Fitting a nanobody to a bacterial GIY-YIG domain

A leucine on a loop of the target, a bacterial GIY-YIG domain-containing protein, lay against three side chains of the starting nanobody. From that loop the site stretched across neighboring strands to a helix.

Target sequence: MYFTYILYSLINNQYYIGCTNNLNDRIKRHNSGKVRSTKSYKPWKLVYKEAYNTLSEARKRESQIKSWHKRATIEKLINGLIV

Starting nanobody: DVQLVESGGGLVQAGGSLRLSCAASGFTFSNSLWYWGRQAPGKGREWVSGIYHFPNVTAYASSVKGRFTISRDNAKNTLYLQMNNLKPEDTALYYCVKNEVDEDDDYNNPNNKKYWGQGTQVTVSS

Here is the predicted structure of the unmutated complex.
């Protein structure tokens, strides 16, 4: 089982989008400072996830979501207003 | 411009409770991050708790989880921190921060505009 996920920084007001096969472990790594791109803006909270059977599907969705760029569009996804 | 004013600090015995308030005045955006920080004498700043209204997300530092509750009242433009079972190590100057971004900014590189309160002192005696 693979996940496309979105984290929110409760200090820098920033989203992070990624994918993983172990969501709980990956969140712990972000919040323990073991991920260079996110360590400066801990703490991070999971705000959105989608499950996929394959890594390829999860990565394709990750890239699609990242391509939206705008904060407002990301927030619409999180709140169920778009797919 | 935005001004933040904290209140509700004071002297309390260990095990006691306090409720802090942070009132915002001036023009503010509705879609903003609020958080509490604290600074004990001779120590660095510590992030304590944050809240974001959309999505409605809260989080707490491990040292306060289960004892502190963050909340806000958007109609009153006020942030709260309910602090229960206070310990001497909670003694600090508590300050609020309102962190605003434009909704058209990039999700992963926001141009944050931060507003800071001056703080309210909390002193917990043993």
């Amino acid at each position: 089982m693979y996940f496309t996920y979105i984290l929110y920084s409760l200090i820098n007001n920033q989203y992070y989008i990624g994918c993983t096969n172990n969501l709980n472990d990956r969140i712990k790594r972000h919040n323990s400072g073991k991920v260079r791109s996110t360590k400066s803006y801990k703490p991070w909270k999971l705000v959105y996830k989608e499950a996929y059977n394959t890594l390829s599907e999860a990565r394709k969705r990750e890239s699609q979501i990242k391509s939206w760029h705008k904060r407002a569009t990301i927030e619409k996804l999180i709140n169920g207003l778009i797919v | 411009d935005v001004q933040l004013v904290e209140s509700g600090g004071g002297l309390v015995q260990a095990g006691g409770s306090l409720r802090l308030s942070c009132a915002a005045s001036g023009f503010t955006f509705s879609n903003s991050l609020w958080y509490w920080g604290r600074q004990a004498p001779g120590k660095g700043r510590e992030w304590v708790s944050g809240i974001y209204h959309f999505p409605n997300v809260t989080a707490y530092a491990s040292s306060v989880k289960g004892r502190f509750t963050i909340s806000r009242d958007n109609a009153k433009n006020t942030l709260y921190l309910q602090m229960n079972n206070l310990k001497p190590e909670d003694t600090a100057l508590y300050y609020c921060v309102k962190n605003e971004v434009d909704e058209d900014d990039d999700y992963n590189n926001p141009n944050n505009k931060k507003y800071w309160g001056q703080g309210t002192q909390v002193t917990v005696s043993s």

All structures and outcomes here were computed, with each design judged at its predicted interface, and none was measured. Numbering runs sequentially along each chain, not by an antibody scheme. Replacements were always in the binder, and each variant was built on and compared with the template, the best design up to that point.

The first variant was Ala59Arg, in CDR2, where the alanine only grazed the target's Leu10. It ranked far worse, and no reliable complex was predicted. A long, charged side chain probably could not fit beside that leucine.

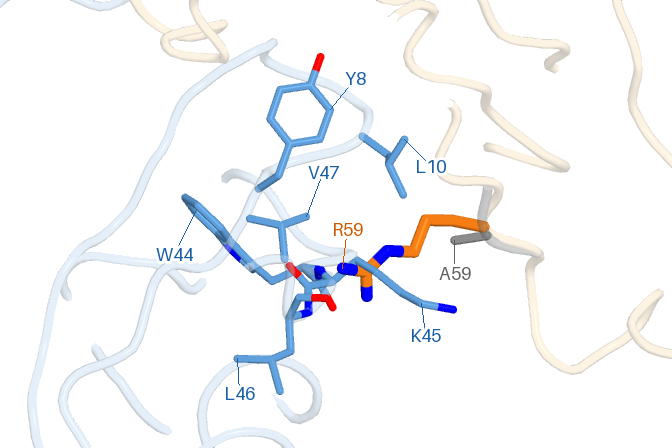
Ala59Arg laid onto the template's pose near target Leu10 and Lys45, with the old side chain gray, the new one orange and target residues blue. Each close-up shows one of several predicted models, with close polar atoms joined by dashes; the description keeps to bonds found in a majority of the models.

Next came Tyr35Arg + Val57Thr + Asn112Gly. Tyr35 in CDR1 had rested on target Ile11, Val57 in CDR2 on Leu10, Lys45 and Val47, and Asn112 in CDR3 had hydrogen-bonded to Asn12. The calculation disfavored the set. Arg35 kept contact with Ile11 and bonded to its backbone, but Thr57 merely brushed Lys45, Gly112 let go, and framework Trp47 lost its bond to the Leu10 backbone. A looser hold on the loop may explain the result.

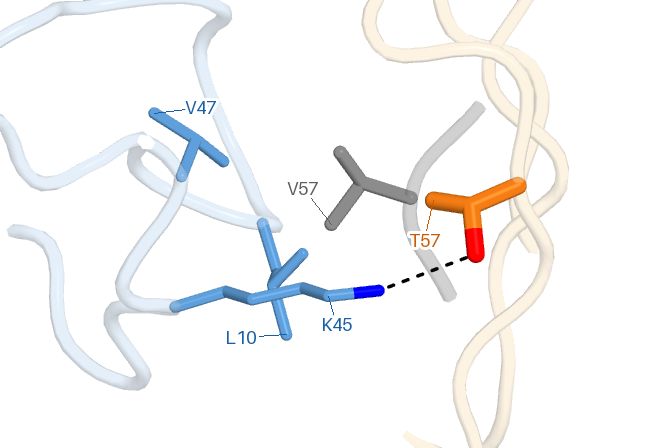
Val57Thr beside target Leu10, Lys45 and Val47.

Val57Asp changed only the valine lying against target Leu10, Lys45 and Val47. It was expected to hurt badly, and the model found no convincing pose. Despite the nearby lysine, shielding a carboxylate from water among hydrocarbon side chains was probably too costly.

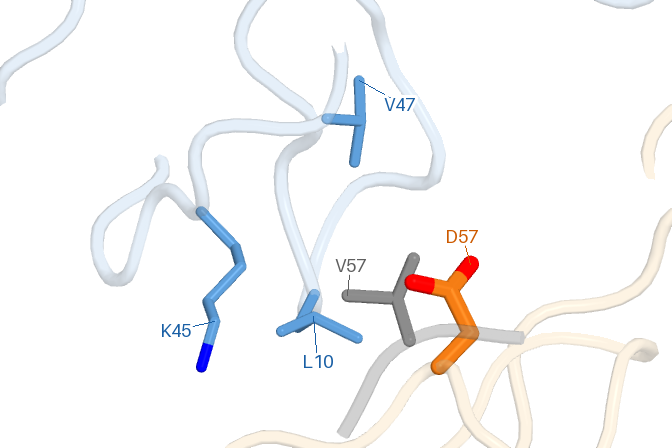
Val57Asp laid onto the template's pose, with target Leu10, Lys45 and Val47.

Tyr107Ser removed a CDR3 ring nestled among target Tyr15, Ile17, Lys66, His69 and Ile74, at a position whose backbone bonded to those of Tyr15 and His69. This ranked worse. Serine preserved the backbone bonds and added a side-chain bond to His69, but no longer reached Ile17 or Lys66. Polar contacts apparently could not make up for the ring's bulk.

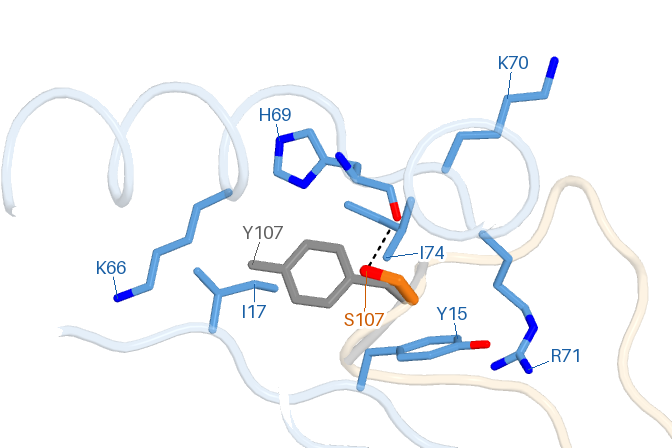
Tyr107Ser among target Tyr15, Ile17, Lys66, His69 and Ile74.

Asp102Trp altered a CDR3 residue that had scarcely met target Arg71. The replacement was disfavored. Tryptophan made just as little contact, and the interface offered no clear explanation.

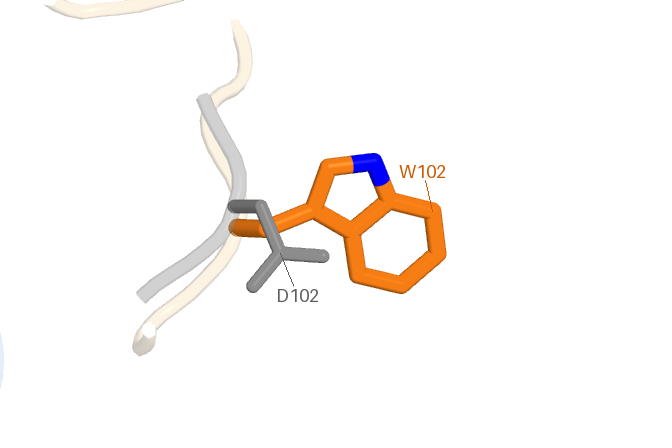
Asp102Trp, with no target residue close enough to be drawn.

In Phe54Tyr + Glu100Thr + Val101Glu, the CDR2 phenylalanine had leaned on target Asn79, while in CDR3 Glu100 had skimmed Asn13 and Val101 had lain against Asn13 and Arg71. The variant ranked much worse and had no dependable pose, so the cause could not be traced to any one replacement.

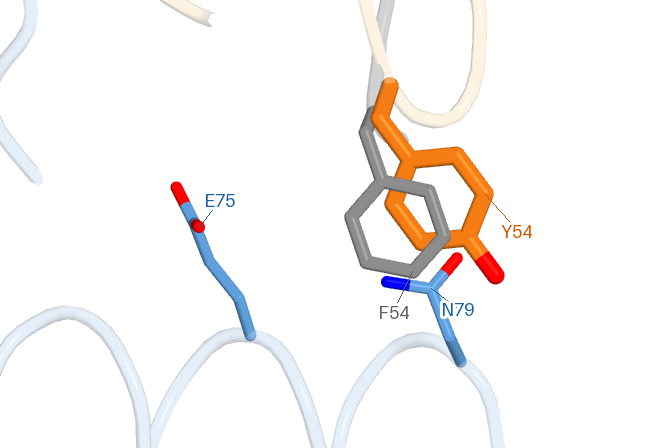
Phe54Tyr laid onto the template's pose near target Glu75 and Asn79.

Gly50Asp + Ile51Asp + Tyr52Glu made a stretch of CDR2 acidic. Gly50 and Ile51 had lightly touched target Leu10, and Tyr52 had contacted Tyr8 and Glu75 and hydrogen-bonded to Arg71 and Glu75. The calculation strongly disfavored this, giving no credible complex. Clustered negative charges near Leu10 and Glu75 may have been hard to bury, or may have disturbed the nanobody's fold.

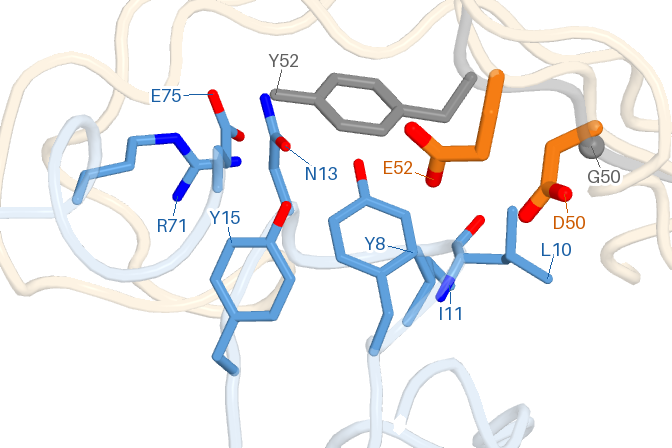
Tyr52Glu and Gly50Asp laid onto the template's pose near target Tyr8, Leu10, Arg71 and Glu75.

Tyr35Glu exchanged the ring covering target Ile11 for an acid. A large loss was predicted, and the binding pose became uncertain. Glutamate likely offered the isoleucine too little nonpolar surface while bringing a charge with no partner.

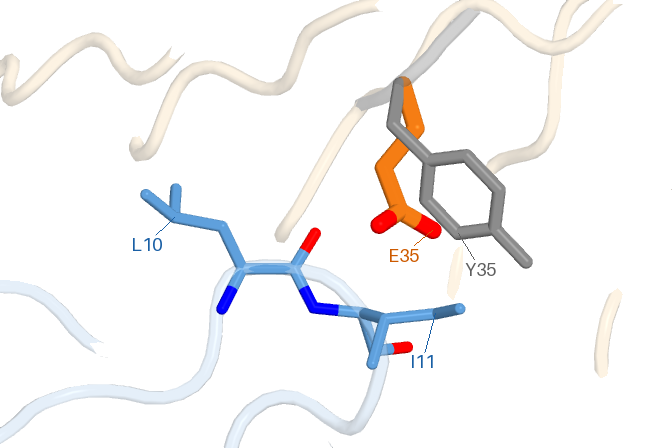
Tyr35Glu laid onto the template's pose, with target Leu10 and Ile11.

Tyr52Ser shortened the side chain that lay on target Tyr8 and bonded to Arg71 and Glu75. It ranked better and became the template. Serine gave up those bonds but touched and hydrogen-bonded to Tyr8. Around it, binder Pro55 gained contact with Tyr8 and Tyr15, and Phe54 with Glu75. The tyrosine had probably propped CDR2 away from the surface, a reminder that a residue can make good bonds and still obstruct its neighbors.

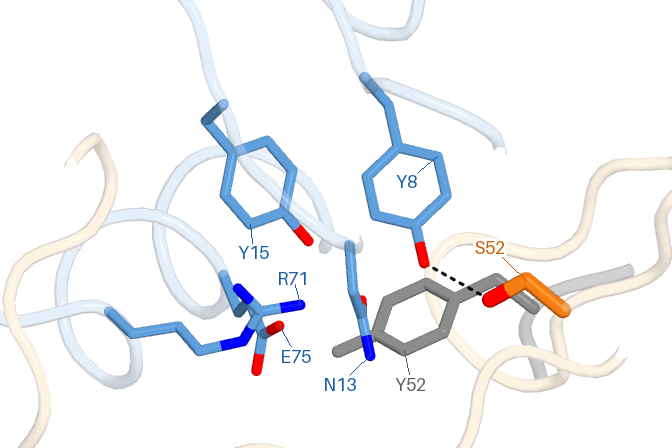
Tyr52Ser with target Tyr8, Tyr15, Arg71 and Glu75.

Glu103Gln + Tyr107Phe + Asn112Asp followed, all in CDR3. Glu103 had a backbone bond to target Ala72 and sat near the like charge of Glu75, Tyr107 filled its pocket by Ile17, and Asn112 bonded to the Asn12 backbone. Together they were expected to hurt. Gln103 bonded to Glu75 and Phe107 kept the ring's contacts, but Asp112 and binder Lys114 both lost their bonds to Asn12. Those losses may have outweighed the relief from repulsion.

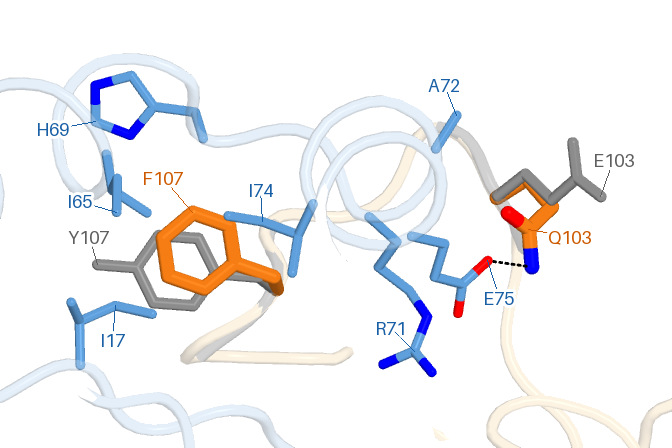
Tyr107Phe and Glu103Gln near target Ile17, His69, Ala72 and Glu75.

Pro55Arg + Val57Asp + Asn108Arg introduced three charges. Pro55 had sat on target Tyr8, Tyr15 and Val47, Val57 on Tyr8, Leu10 and Lys45, and the backbone of Asn108 in CDR3 had bonded to Gln14. The combination ranked far worse. Arg108 added a bond to His69, but Arg55 lay against Ile78 instead of the tyrosines, and Asp57 retained only Lys45. Losing the nonpolar cover from CDR2 was the likeliest cause.

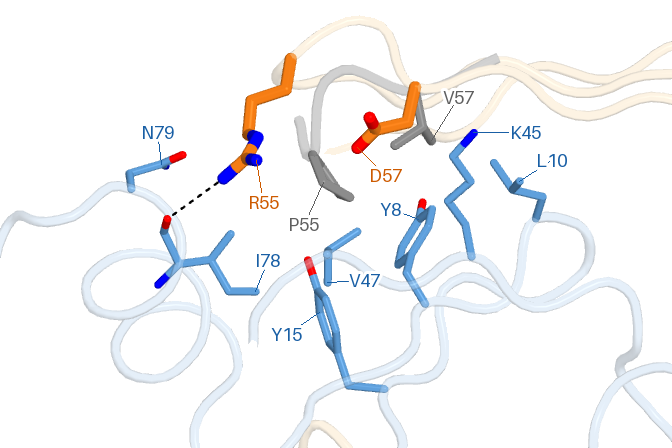
Val57Asp and Pro55Arg with target Tyr8, Leu10, Tyr15, Lys45, Val47 and Ile78.

Val101Gln put a longer, polar side chain where valine had touched target Asn13 and Arg71. The calculation disfavored it. Glutamine stayed against Arg71 but left Asn13, suggesting that the compact, branched valine fitted the gap more closely.

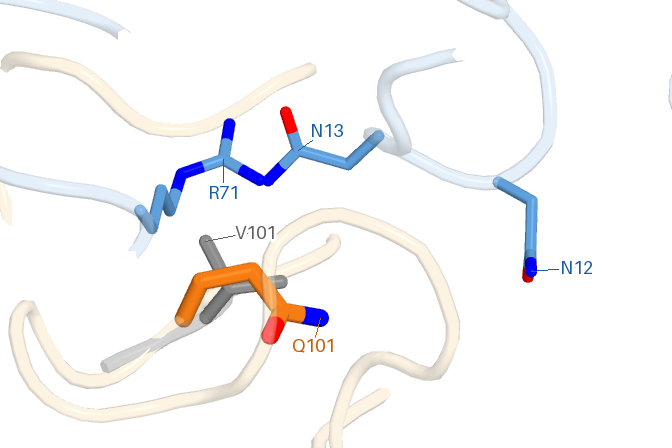
Val101Gln with target Asn12, Asn13 and Arg71.

Asp105Gly + Tyr107Leu + Asn108Ile changed CDR3 residues whose backbones had bonded to the target: Asp105 to Arg71, Tyr107 to Tyr15 and His69, and Asn108 to Gln14. Tyr107 had also filled the pocket by Ile17. This was expected to hurt greatly, and no trustworthy pose emerged. Adding a flexible glycine while removing the ring may have unsettled the loop shape those bonds required.

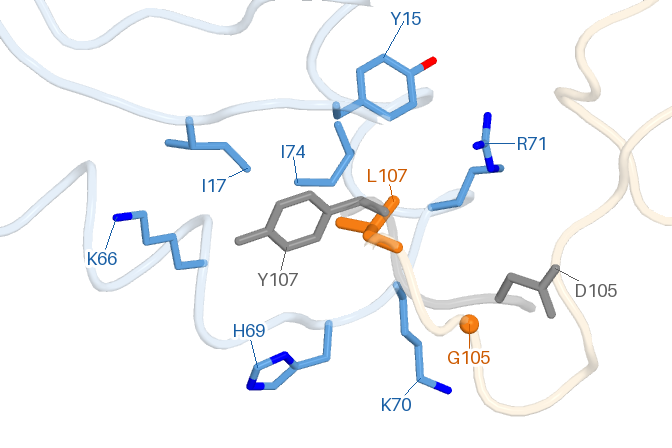
Tyr107Leu and Asp105Gly near target Tyr15, Ile17, His69 and Arg71.

Asn31Leu + Val57Ala + Asp104Thr spanned all three CDRs. Asn31 had no lasting contact, Val57 rested on target Tyr8, Leu10 and Lys45, and Asp104 formed a salt bridge with Lys70. The result ranked much worse. Leu31 reached Glu75, but Ala57 hardly met its neighbors and the salt bridge disappeared. Binder Trp47 also lost its packing against Leu10, and Phe54 shifted from the helix to the strands. Either the thinner cover on Leu10 or the missing charge pair could have contributed.

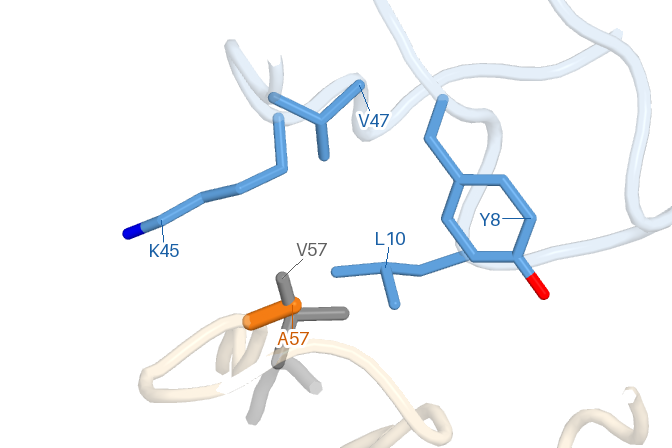
Val57Ala with target Tyr8, Leu10, Lys45 and Val47.

In Ser52Gly + Asp102Ser + Asn108Ser, Ser52 had bonded to target Tyr8, Asp102 had grazed Arg71, and Asn108 had held Gln14 through its backbone. The ranking was essentially unchanged, and the template stayed. Gly52 only brushed Tyr8 and Leu10, while both new serines behaved like their predecessors. Smallness at position 52 seemed to matter more than the hydroxyl.

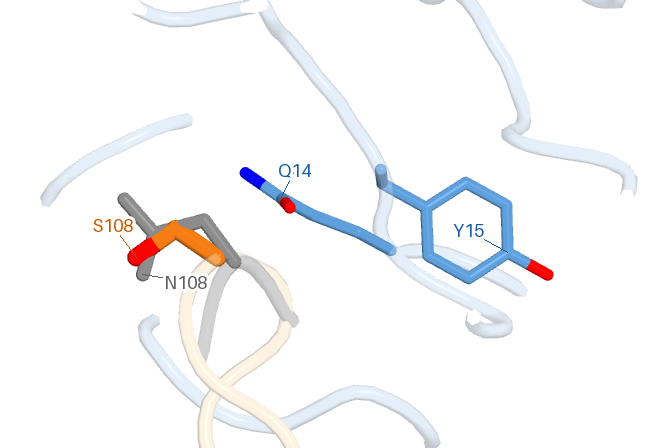
Asn108Ser beside target Gln14 and Tyr15.

Asn99Gly removed a CDR3 side chain that bonded to the backbone of target Ile11, at a position whose own backbone bonded to Asn13. It ranked worse. Both bonds vanished, although binder Lys114 picked up the Ile11 backbone. Glycine's flexibility may have loosened the base of CDR3 and cost it the link to Asn13.

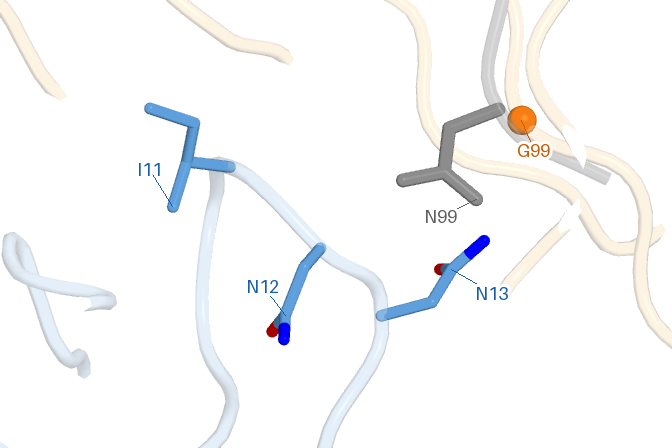
Asn99Gly with target Ile11, Asn12 and Asn13.

Leu33Met + Pro55Gly + Thr58Ile came next. Leu33 in CDR1 had contacted target Leu10, Ile11 and Asn13, Pro55 had covered Tyr8, Tyr15 and Val47, and Thr58 in CDR2 had a backbone bond to Lys45. The set was disfavored. Met33 and Ile58 preserved their contacts, whereas Gly55 kept none and binder Phe54 left Glu75 and Asn79. That pointed to the loss of proline's rigid ring, though it was not tested alone.

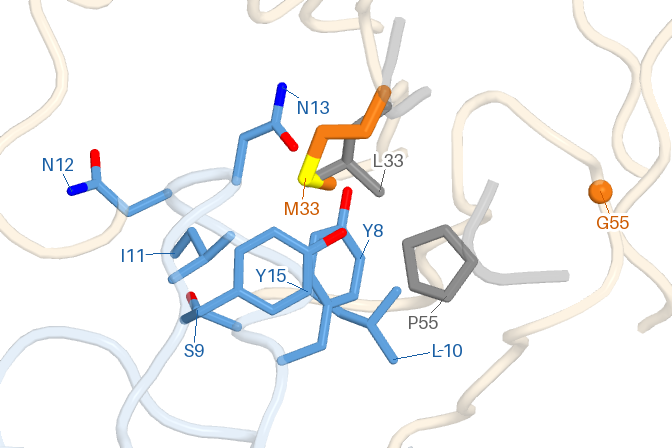
Leu33Met and Pro55Gly with target Tyr8, Leu10, Ile11, Asn13 and Tyr15.

Ser52Ala + Asn99Asp + Asp102Ser revisited Ser52, bonded to target Tyr8, Asn99, bonded to Ile11 and Asn13, and Asp102, at the edge of Arg71. The calculation favored this variant, and it became the template. Ala52 still lay on Tyr8, Ser102 remained peripheral, and binder Ala59 settled against Leu10. Asp99 kept the backbone bond to Asn13, while the Ile11 backbone now bonded to binder Lys114. A closer fit around the loop was plausible, but no single replacement could be credited.

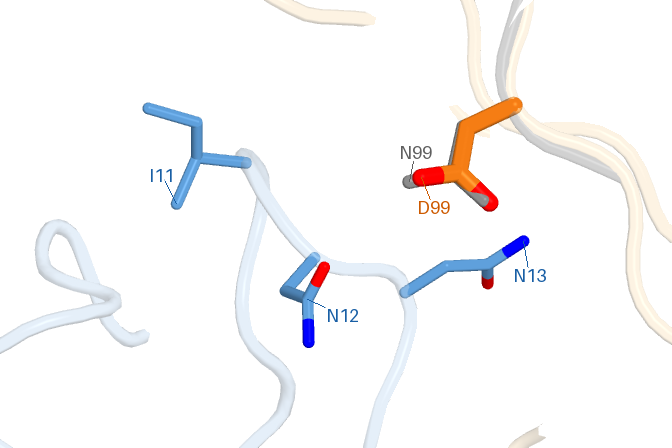
Asn99Asp with target Ile11, Asn12 and Asn13.

That design was the best overall. Carrying Tyr52Ala + Asn99Asp + Asp102Ser relative to the start, it ranked far better than the original, and its interface was predicted with confidence.

Final nanobody: DVQLVESGGGLVQAGGSLRLSCAASGFTFSNSLWYWGRQAPGKGREWVSGIAHFPNVTAYASSVKGRFTISRDNAKNTLYLQMNNLKPEDTALYYCVKDEVSEDDDYNNPNNKKYWGQGTQVTVSS

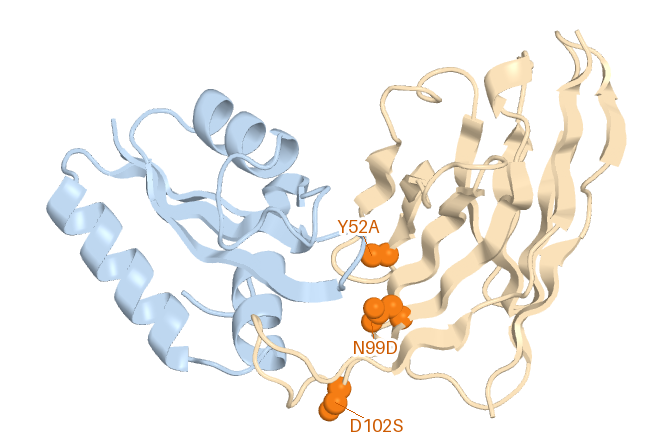
The final complex, with the target pale blue, the binder pale orange and side chains that differ from the start as orange spheres.

The predictions favored a snug, largely nonpolar cover for the target's Leu10 and Ile11, supplied by binder Leu33, Tyr35, Trp47, Val57 and Ala59. Over target Tyr8, they favored serine or alanine at binder position 52, which appeared to let Pro55 lie on the strands and Phe54 on the helix. In CDR3 they favored a compact valine at 101, an aromatic ring at 107 for the pocket by target Ile17 and Ile74, and a loop shape that kept its backbone bonds to target Asn13, Gln14, Tyr15, His69, Arg71 and Ala72. The replacements to avoid, by these calculations, were acids at binder positions 35 and 57, arginine at 59, tryptophan at 102, glycine at 99 and probably 55, and any that emptied the pocket at 107.